# Recognition of a Streptomyces ABM domain protein by a minibinder

The target was an ABM domain-containing protein from Streptomyces, and its designed partner was a 63-residue minibinder.

Target sequence: MPILAYHHSPDWTQELYQATIDQVIPDPDNLPSGMIAHYAAPLEGGGWQVVDVWESAEHHDRFLRERVIPAAQELNAPPFETEMTELYNSLIA

Starting binder: GIDIIPPYELFKKSKEELIELIKEKGKEYPEFLEEYEAKKEKGEPTKNELMNIIWVYSWKLSQ

Predicted starting complex, target first:
């Protein structure tokens, strides 16, 4: 079941996001297994937000456990909130 | 300390199971219960809200 994952935090910055993504997806032409889409943008008023689409919750979990959490711990990153929802539809140009 | 509890472990659970986990963790780390009760004052928490109580606070408390 594909999922939509929304991550957000008022305490993440563009610099922190970039440092994290450089570690966890070092080659943007070789996305993690099961990642369908990744979008990142600042939040109005400060902070950062990410929308991911994954082939399954299991693929998302593997990426988070194996790459994101270790990178965030190394960078001493603050937490972010995560919302997960079953994907209903996707239309991509 | 406490280990980080990632969202997938929580996504698999029902709202009832998430509430029970919050109560269990709250025995050692009252922050879980305090946040749950604060959310309940504003209405029945959604599943995503319950997941974030556990995910975020396990991360905060692991540091």
């Amino acid at each position: 079941m594909p999922i939509l994952a929304y991550h957000h935090s008022p305490d993440w910055t563009q610099e922190l996001y970039q440092a994290t993504i450089d570690q966890v997806i070092p080659d943007p032409d070789n996305l993690p297994s099961g990642m369908i889409a990744h979008y990142a943008a600042p939040l109005e008023g400060g902070g950062w937000q990410v929308v991911d689409v994954w082939e399954s919750a299991e693929h998302h979990d593997r990426f988070l456990r194996e790459r994101v959490i270790p990178a965030a711990q190394e960078l001493n990153a603050p937490p972010f909130e995560t919302e997960m929802t079953e994907l209903y539809n996707s239309l991509i140009a | 300390g406490i280990d980080i509890i990632p969202p997938y472990e929580l996504f698999k659970k029902s709202k009832e199971e998430l509430i029970e986990l919050i109560k269990e963790k709250g025995k050692e780390y009252p922050e879980f219960l305090e946040e749950y009760e604060a959310k309940k004052e504003k209405g029945e928490p959604t599943k995503n809200e319950l997941m974030n109580i556990i995910w975020v606070y396990s991360w905060k408390l692991s540091q």

The site on the target comprised a helical face from A57 to Q73, a loop bearing P79 and F80, and a strand from E81 to E86. All structures and binding outcomes described here were computed rather than measured. Each variant was compared with the baseline, the best design up to that point.

## 1. I4V

Engineered into the starting binder, I4V loosened predicted binding. The loop isoleucine had rested against target I69 and Q73, which the shorter valine only grazed. Binder Y8 also lost its hydrogen bond to target E58. Poorer packing in this background may have been responsible.

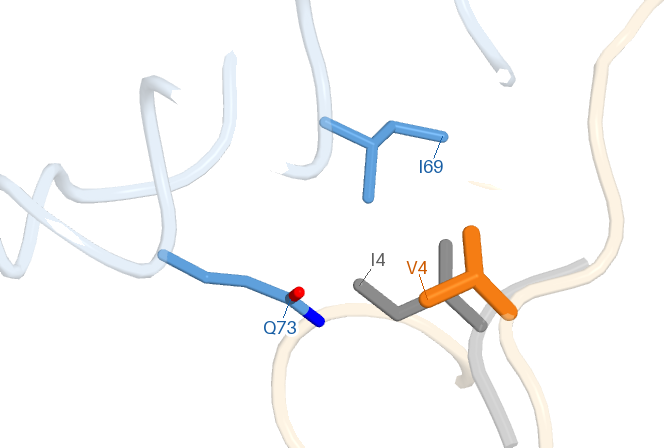
I4V beside target I69 and Q73, with the old side chain gray, the new one orange and target residues blue. The close-ups each come from a single predicted structure, whose polar contacts are dashed; the text counts only contacts that most of the models share.

## 2. W55F

W55F impaired modelled binding. From binder helix 4, tryptophan had covered target L64, I69 and F80 while hydrogen bonding to T82 and the F80 backbone. Phenylalanine, smaller and lacking the indole NH, lost those bonds and the L64 contact. The site appeared to reward a large ring that also carried a donor.

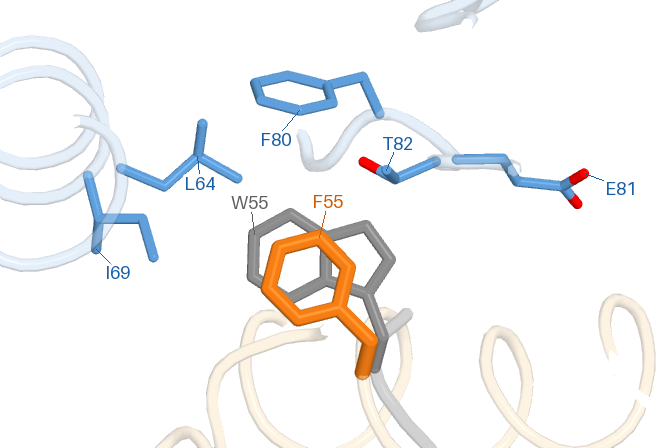
W55F among target L64, I69, F80 and T82.

## 3. Y8L/F11I

With Y8L/F11I, the binder was predicted to hold the target less firmly. Replacing these helix 1 rings separated position 8 from target E58 and position 11 from target A57. Binder N48 also lost its hydrogen bond to the target M84 backbone. The cost could not be assigned to either mutation alone.

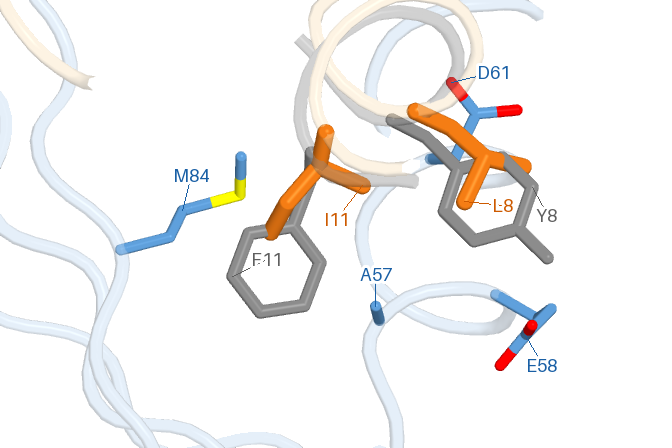
Y8L/F11I near target A57, E58, D61 and M84.

## 4. P6L/N52Q/W59F

Against the baseline, still the starting binder, P6L/N52Q/W59F lowered computed affinity. Loop position 6 exchanged target I69 for D61, Q52 preserved the asparagine's contacts, and F59 gained target I69 but released P78 and F80. Hydrogen bonds from binder N48 to target M84 and binder W55 to target T82 disappeared, suggesting a poorer fit along the strand.

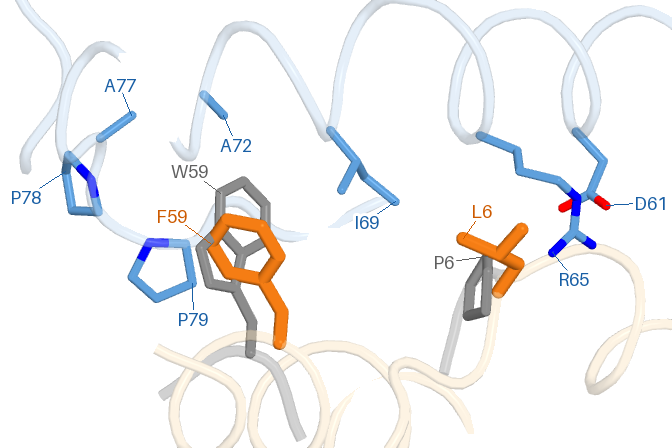
W59F and P6L with target D61, R65, I69, A72 and P79.

## 5. P6L/N48Q/W59Q

With P6L/N48Q/W59Q, the binder ranked above the baseline in predicted binding, and all three mutations were carried forward. Q59 surrendered much of the tryptophan's packing but stayed against target P79 and hydrogen bonded to the F80 backbone. Binder L6 met target D61 and R65, while Q48 retained the bond to the target M84 backbone.

Elsewhere, the backbone of binder Y8 gained a bond to target D61, and binder E9 lost its salt bridge to target R65. The new hydrogen bonds plausibly outweighed the losses, although no single mutation could be credited.

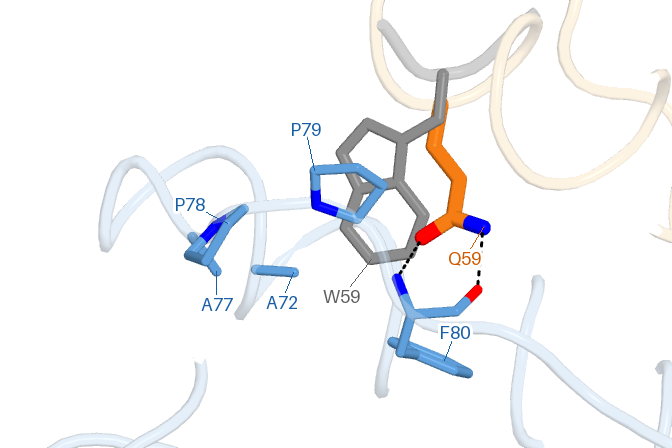
W59Q beside target A72, P78, P79 and F80.

## 6. L6V/E9I/F11L

L6V/E9I/F11L was predicted to strongly disfavor complex formation. E9I removed a negative charge near target D61 without forming a lasting contact, and V6 still reached target D61 and R65. However, L11 scarcely met target M84, and binder P7 and Y8 lost target H60 and M84, respectively. Looser helix 1 packing may have outweighed any electrostatic relief.

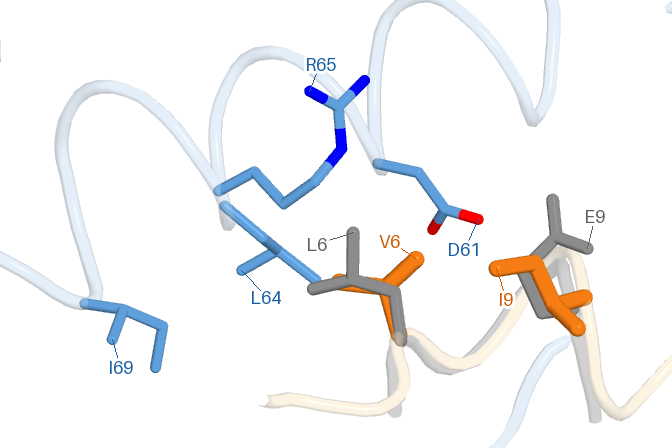
L6V and E9I near target D61, L64, R65 and I69.

## 7. F11Y/N52H/Q59F

Introduced into the baseline, F11Y/N52H/Q59F greatly loosened predicted binding. F11 had lain against target M84, while the amides of N52 and Q59 had bonded to the target backbone at T82 and F80. The variant could not be placed reliably, so disruption of those bonds remained only a possible explanation.

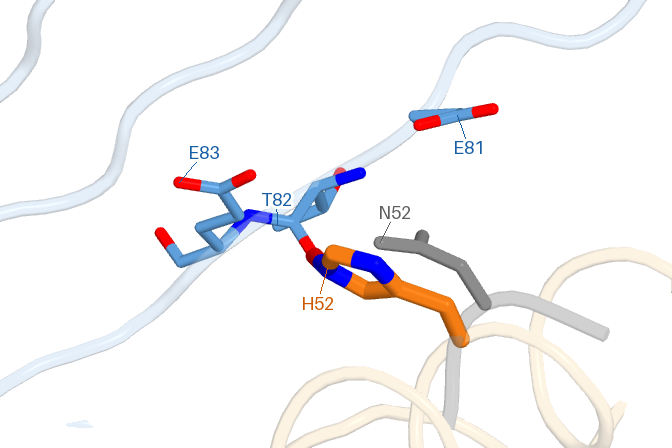
N52H beside target E81, T82 and E83.

## 8. L6E/K60E

L6E/K60E severely impaired modelled binding. E6 formed a salt bridge with target R65 but also brought its charge close to target D61. E60 kept little of the lysine's contact with target P79. The new ion pair apparently could not offset the neighboring repulsion, the lost packing, or both.

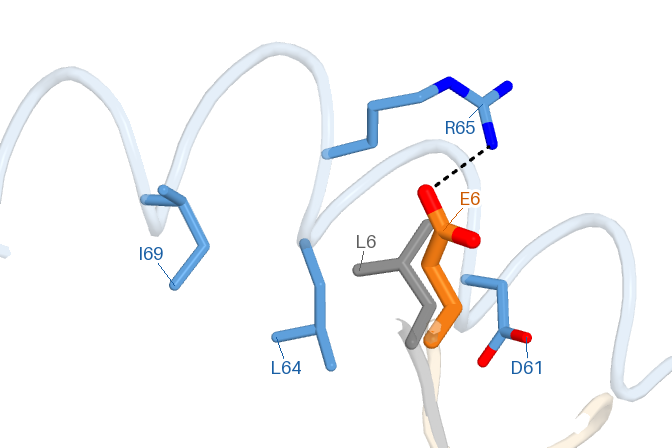
L6E among target D61, L64, R65 and I69.

## 9. E20A

With E20A, the binder was expected to hold the target about as firmly, and the mutation was not retained. Neither side chain at this helix 2 position made lasting contact with the target, which probably explained the tolerance.

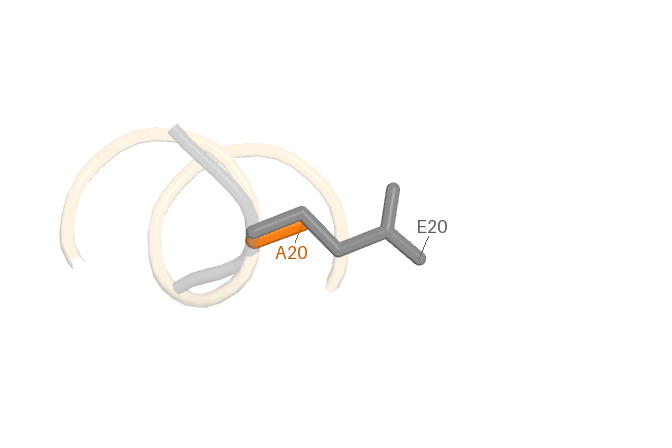
E20A, with no target residue close enough to draw.

## 10. Q48Y/N52T

Relative to the baseline, Q48Y/N52T sharply lowered computed affinity. These helix 4 amides had hydrogen bonded to the target backbone at M84 and T82. Y48 bonded instead to target E81 and E83, T52 merely touched E81, and binder F11 lost target M84. Bonds to the glutamates seemed a poor substitute for bonds to the strand's more rigid main chain.

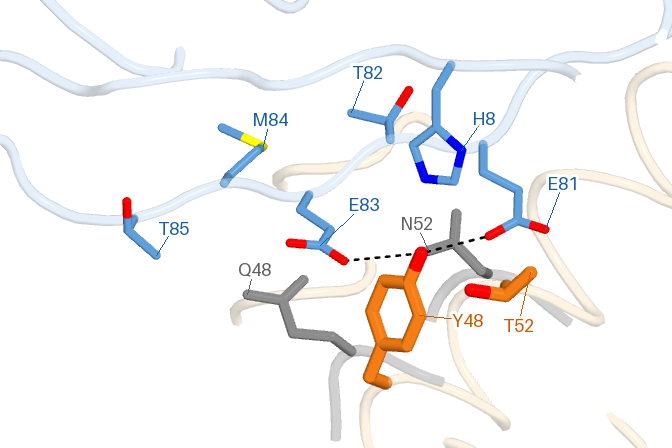
Q48Y/N52T along target E81, T82, E83 and M84.

## 11. P7M

With P7M, the binder ranked far below the baseline in predicted binding. Proline had nestled among target H60, L64 and T82, whereas the methionine variant gave no dependable arrangement to inspect. Proline's compact ring restricts the backbone, so it may have both fitted this site and organized the start of helix 1.

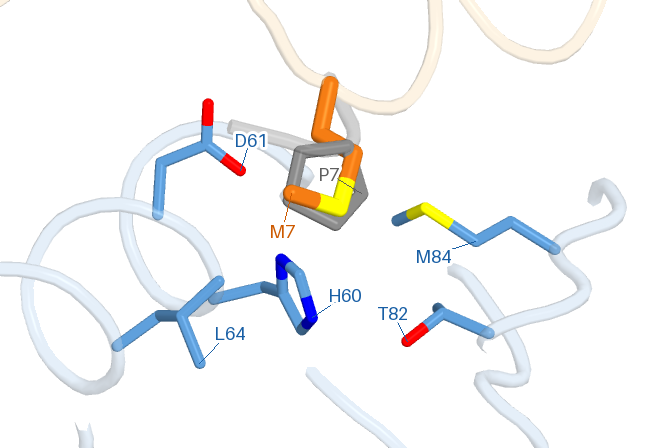
P7M near target H60, L64, T82 and M84.

## 12. V56F/Q59R

V56F/Q59R left predicted complex formation essentially unaffected and was not adopted. F56 kept target P79 and exchanged E81 for F80. R59 also stayed against target P79 but lost the F80 backbone bond. Aromatic packing may have compensated, and that bond did not appear indispensable.

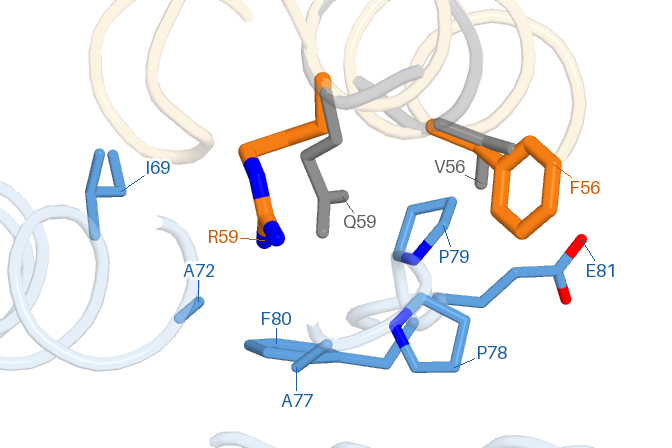
V56F/Q59R beside target P79, F80 and E81.

## 13. Y8A

Engineered into the baseline, Y8A tightened predicted binding and was kept. Alanine gave up target M84 but preserved contact with A57 and D61, including the backbone hydrogen bond to D61. Binder E9 gained its own backbone bond to target D61, and binder F11 reached target T85. Removing the bulky ring probably let helix 1 settle more favorably, since the free NH groups at a helix's start suit a carboxylate.

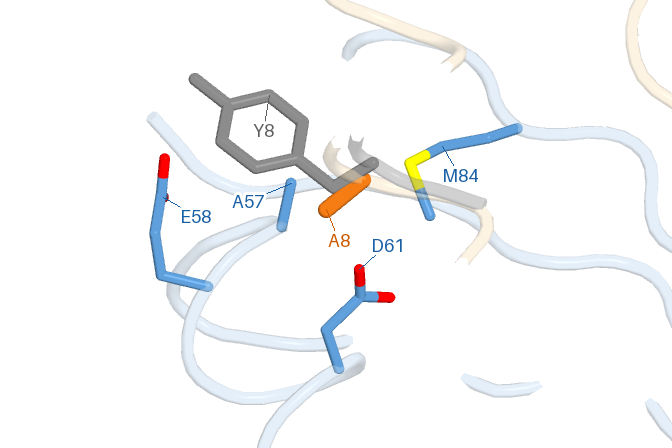
Y8A near target A57, E58, D61 and M84.

## 14. P7Q/F11E/Q48N

P7Q/F11E/Q48N greatly impaired modelled binding. Q7 gained a backbone bond to target D61 but left H60 and L64. E11 abandoned the phenylalanine's contacts with target M84, T85 and E86, perhaps repelled by the acidic strand. The shorter N48 missed the target M84 backbone, although asparagine had reached it in the starting binder, so length alone did not explain that loss.

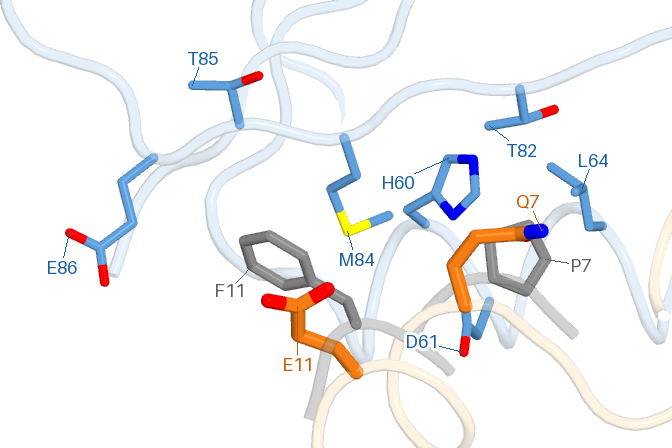
P7Q and F11E with target H60, L64, M84, T85 and E86.

## 15. I4V/Y57T

With I4V/Y57T, the binder was predicted to hold the target more firmly and became the new baseline. Position 4 touched target I69 before and after, and helix 4 position 57 made no persistent target contact in either form. The contacts did not explain the gain. Because I4V alone had been unfavorable earlier, either Y57T or the altered background could have made the difference.

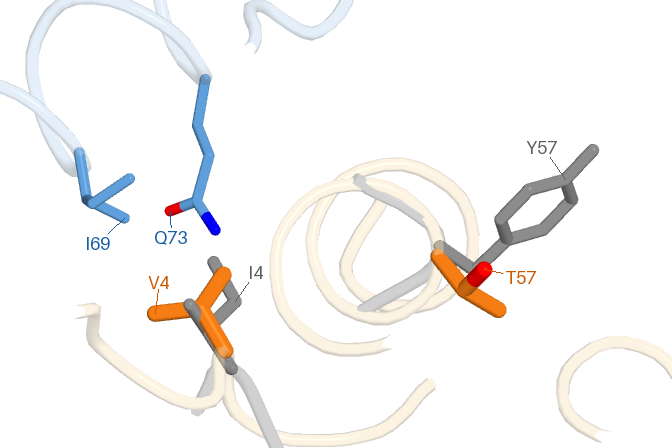
I4V/Y57T with target I69 and Q73.

## 16. V4F/L6R

Compared with that baseline, V4F/L6R sharply lowered computed affinity. F4 added contact with target Q73. R6 formed a salt bridge with target D61 but approached the positive R65, mirroring the conflict seen with glutamate. Binder P7 lost target H60, and binder A8 lost its backbone bond to target D61, suggesting that added charge or bulk had displaced helix 1.

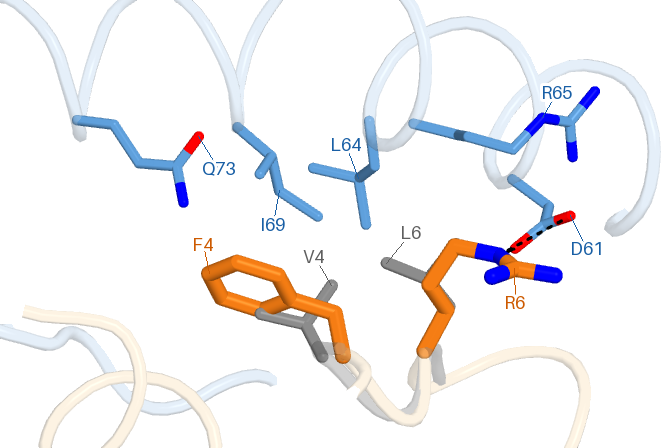
V4F/L6R near target D61, R65, I69 and Q73.

## The resulting binder

Variant 15 was the best design overall. It carried I4V/P6L/Y8A/N48Q/Y57T/W59Q, ranked far above the starting binder in predicted binding, and had a confidently modelled interface.

Final binder: GIDVILPAELFKKSKEELIELIKEKGKEYPEFLEEYEAKKEKGEPTKQELMNIIWVTSQKLSQ

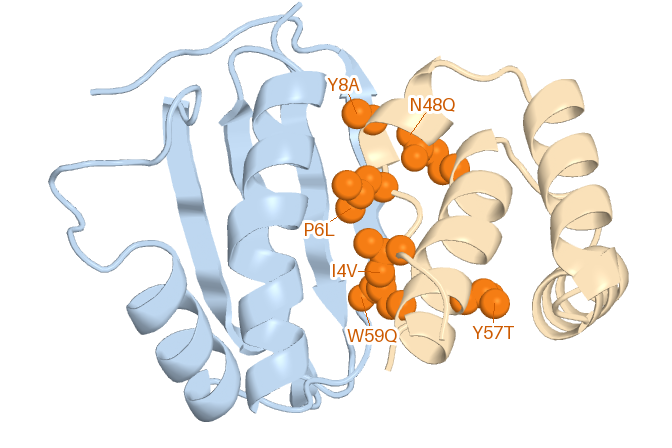
The final complex, with the target pale blue, the binder pale orange and side chains that differ from the start as orange spheres.

## What the target favored

Along the target's strand and loop, the predictions favored helix 4 side chains able to hydrogen bond to backbone: binder Q48 to target M84, N52 to target T82, and W55 to target F80, with the indole also covering target L64 and I69. Glutamine suited binder position 59, although arginine was tolerated alongside F56.

Around helix 1, they favored uncharged leucine at binder position 6, proline at 7, a small alanine at 8 with its backbone bonded to target D61, and phenylalanine at 11 against target M84 to E86.

They disfavored replacing binder P7 with methionine or W55 with phenylalanine. Combinations that altered binder F11 or N52 also fared poorly, as did those placing either charge at position 6, where the target's D61 and R65 paired each attraction with a repulsion.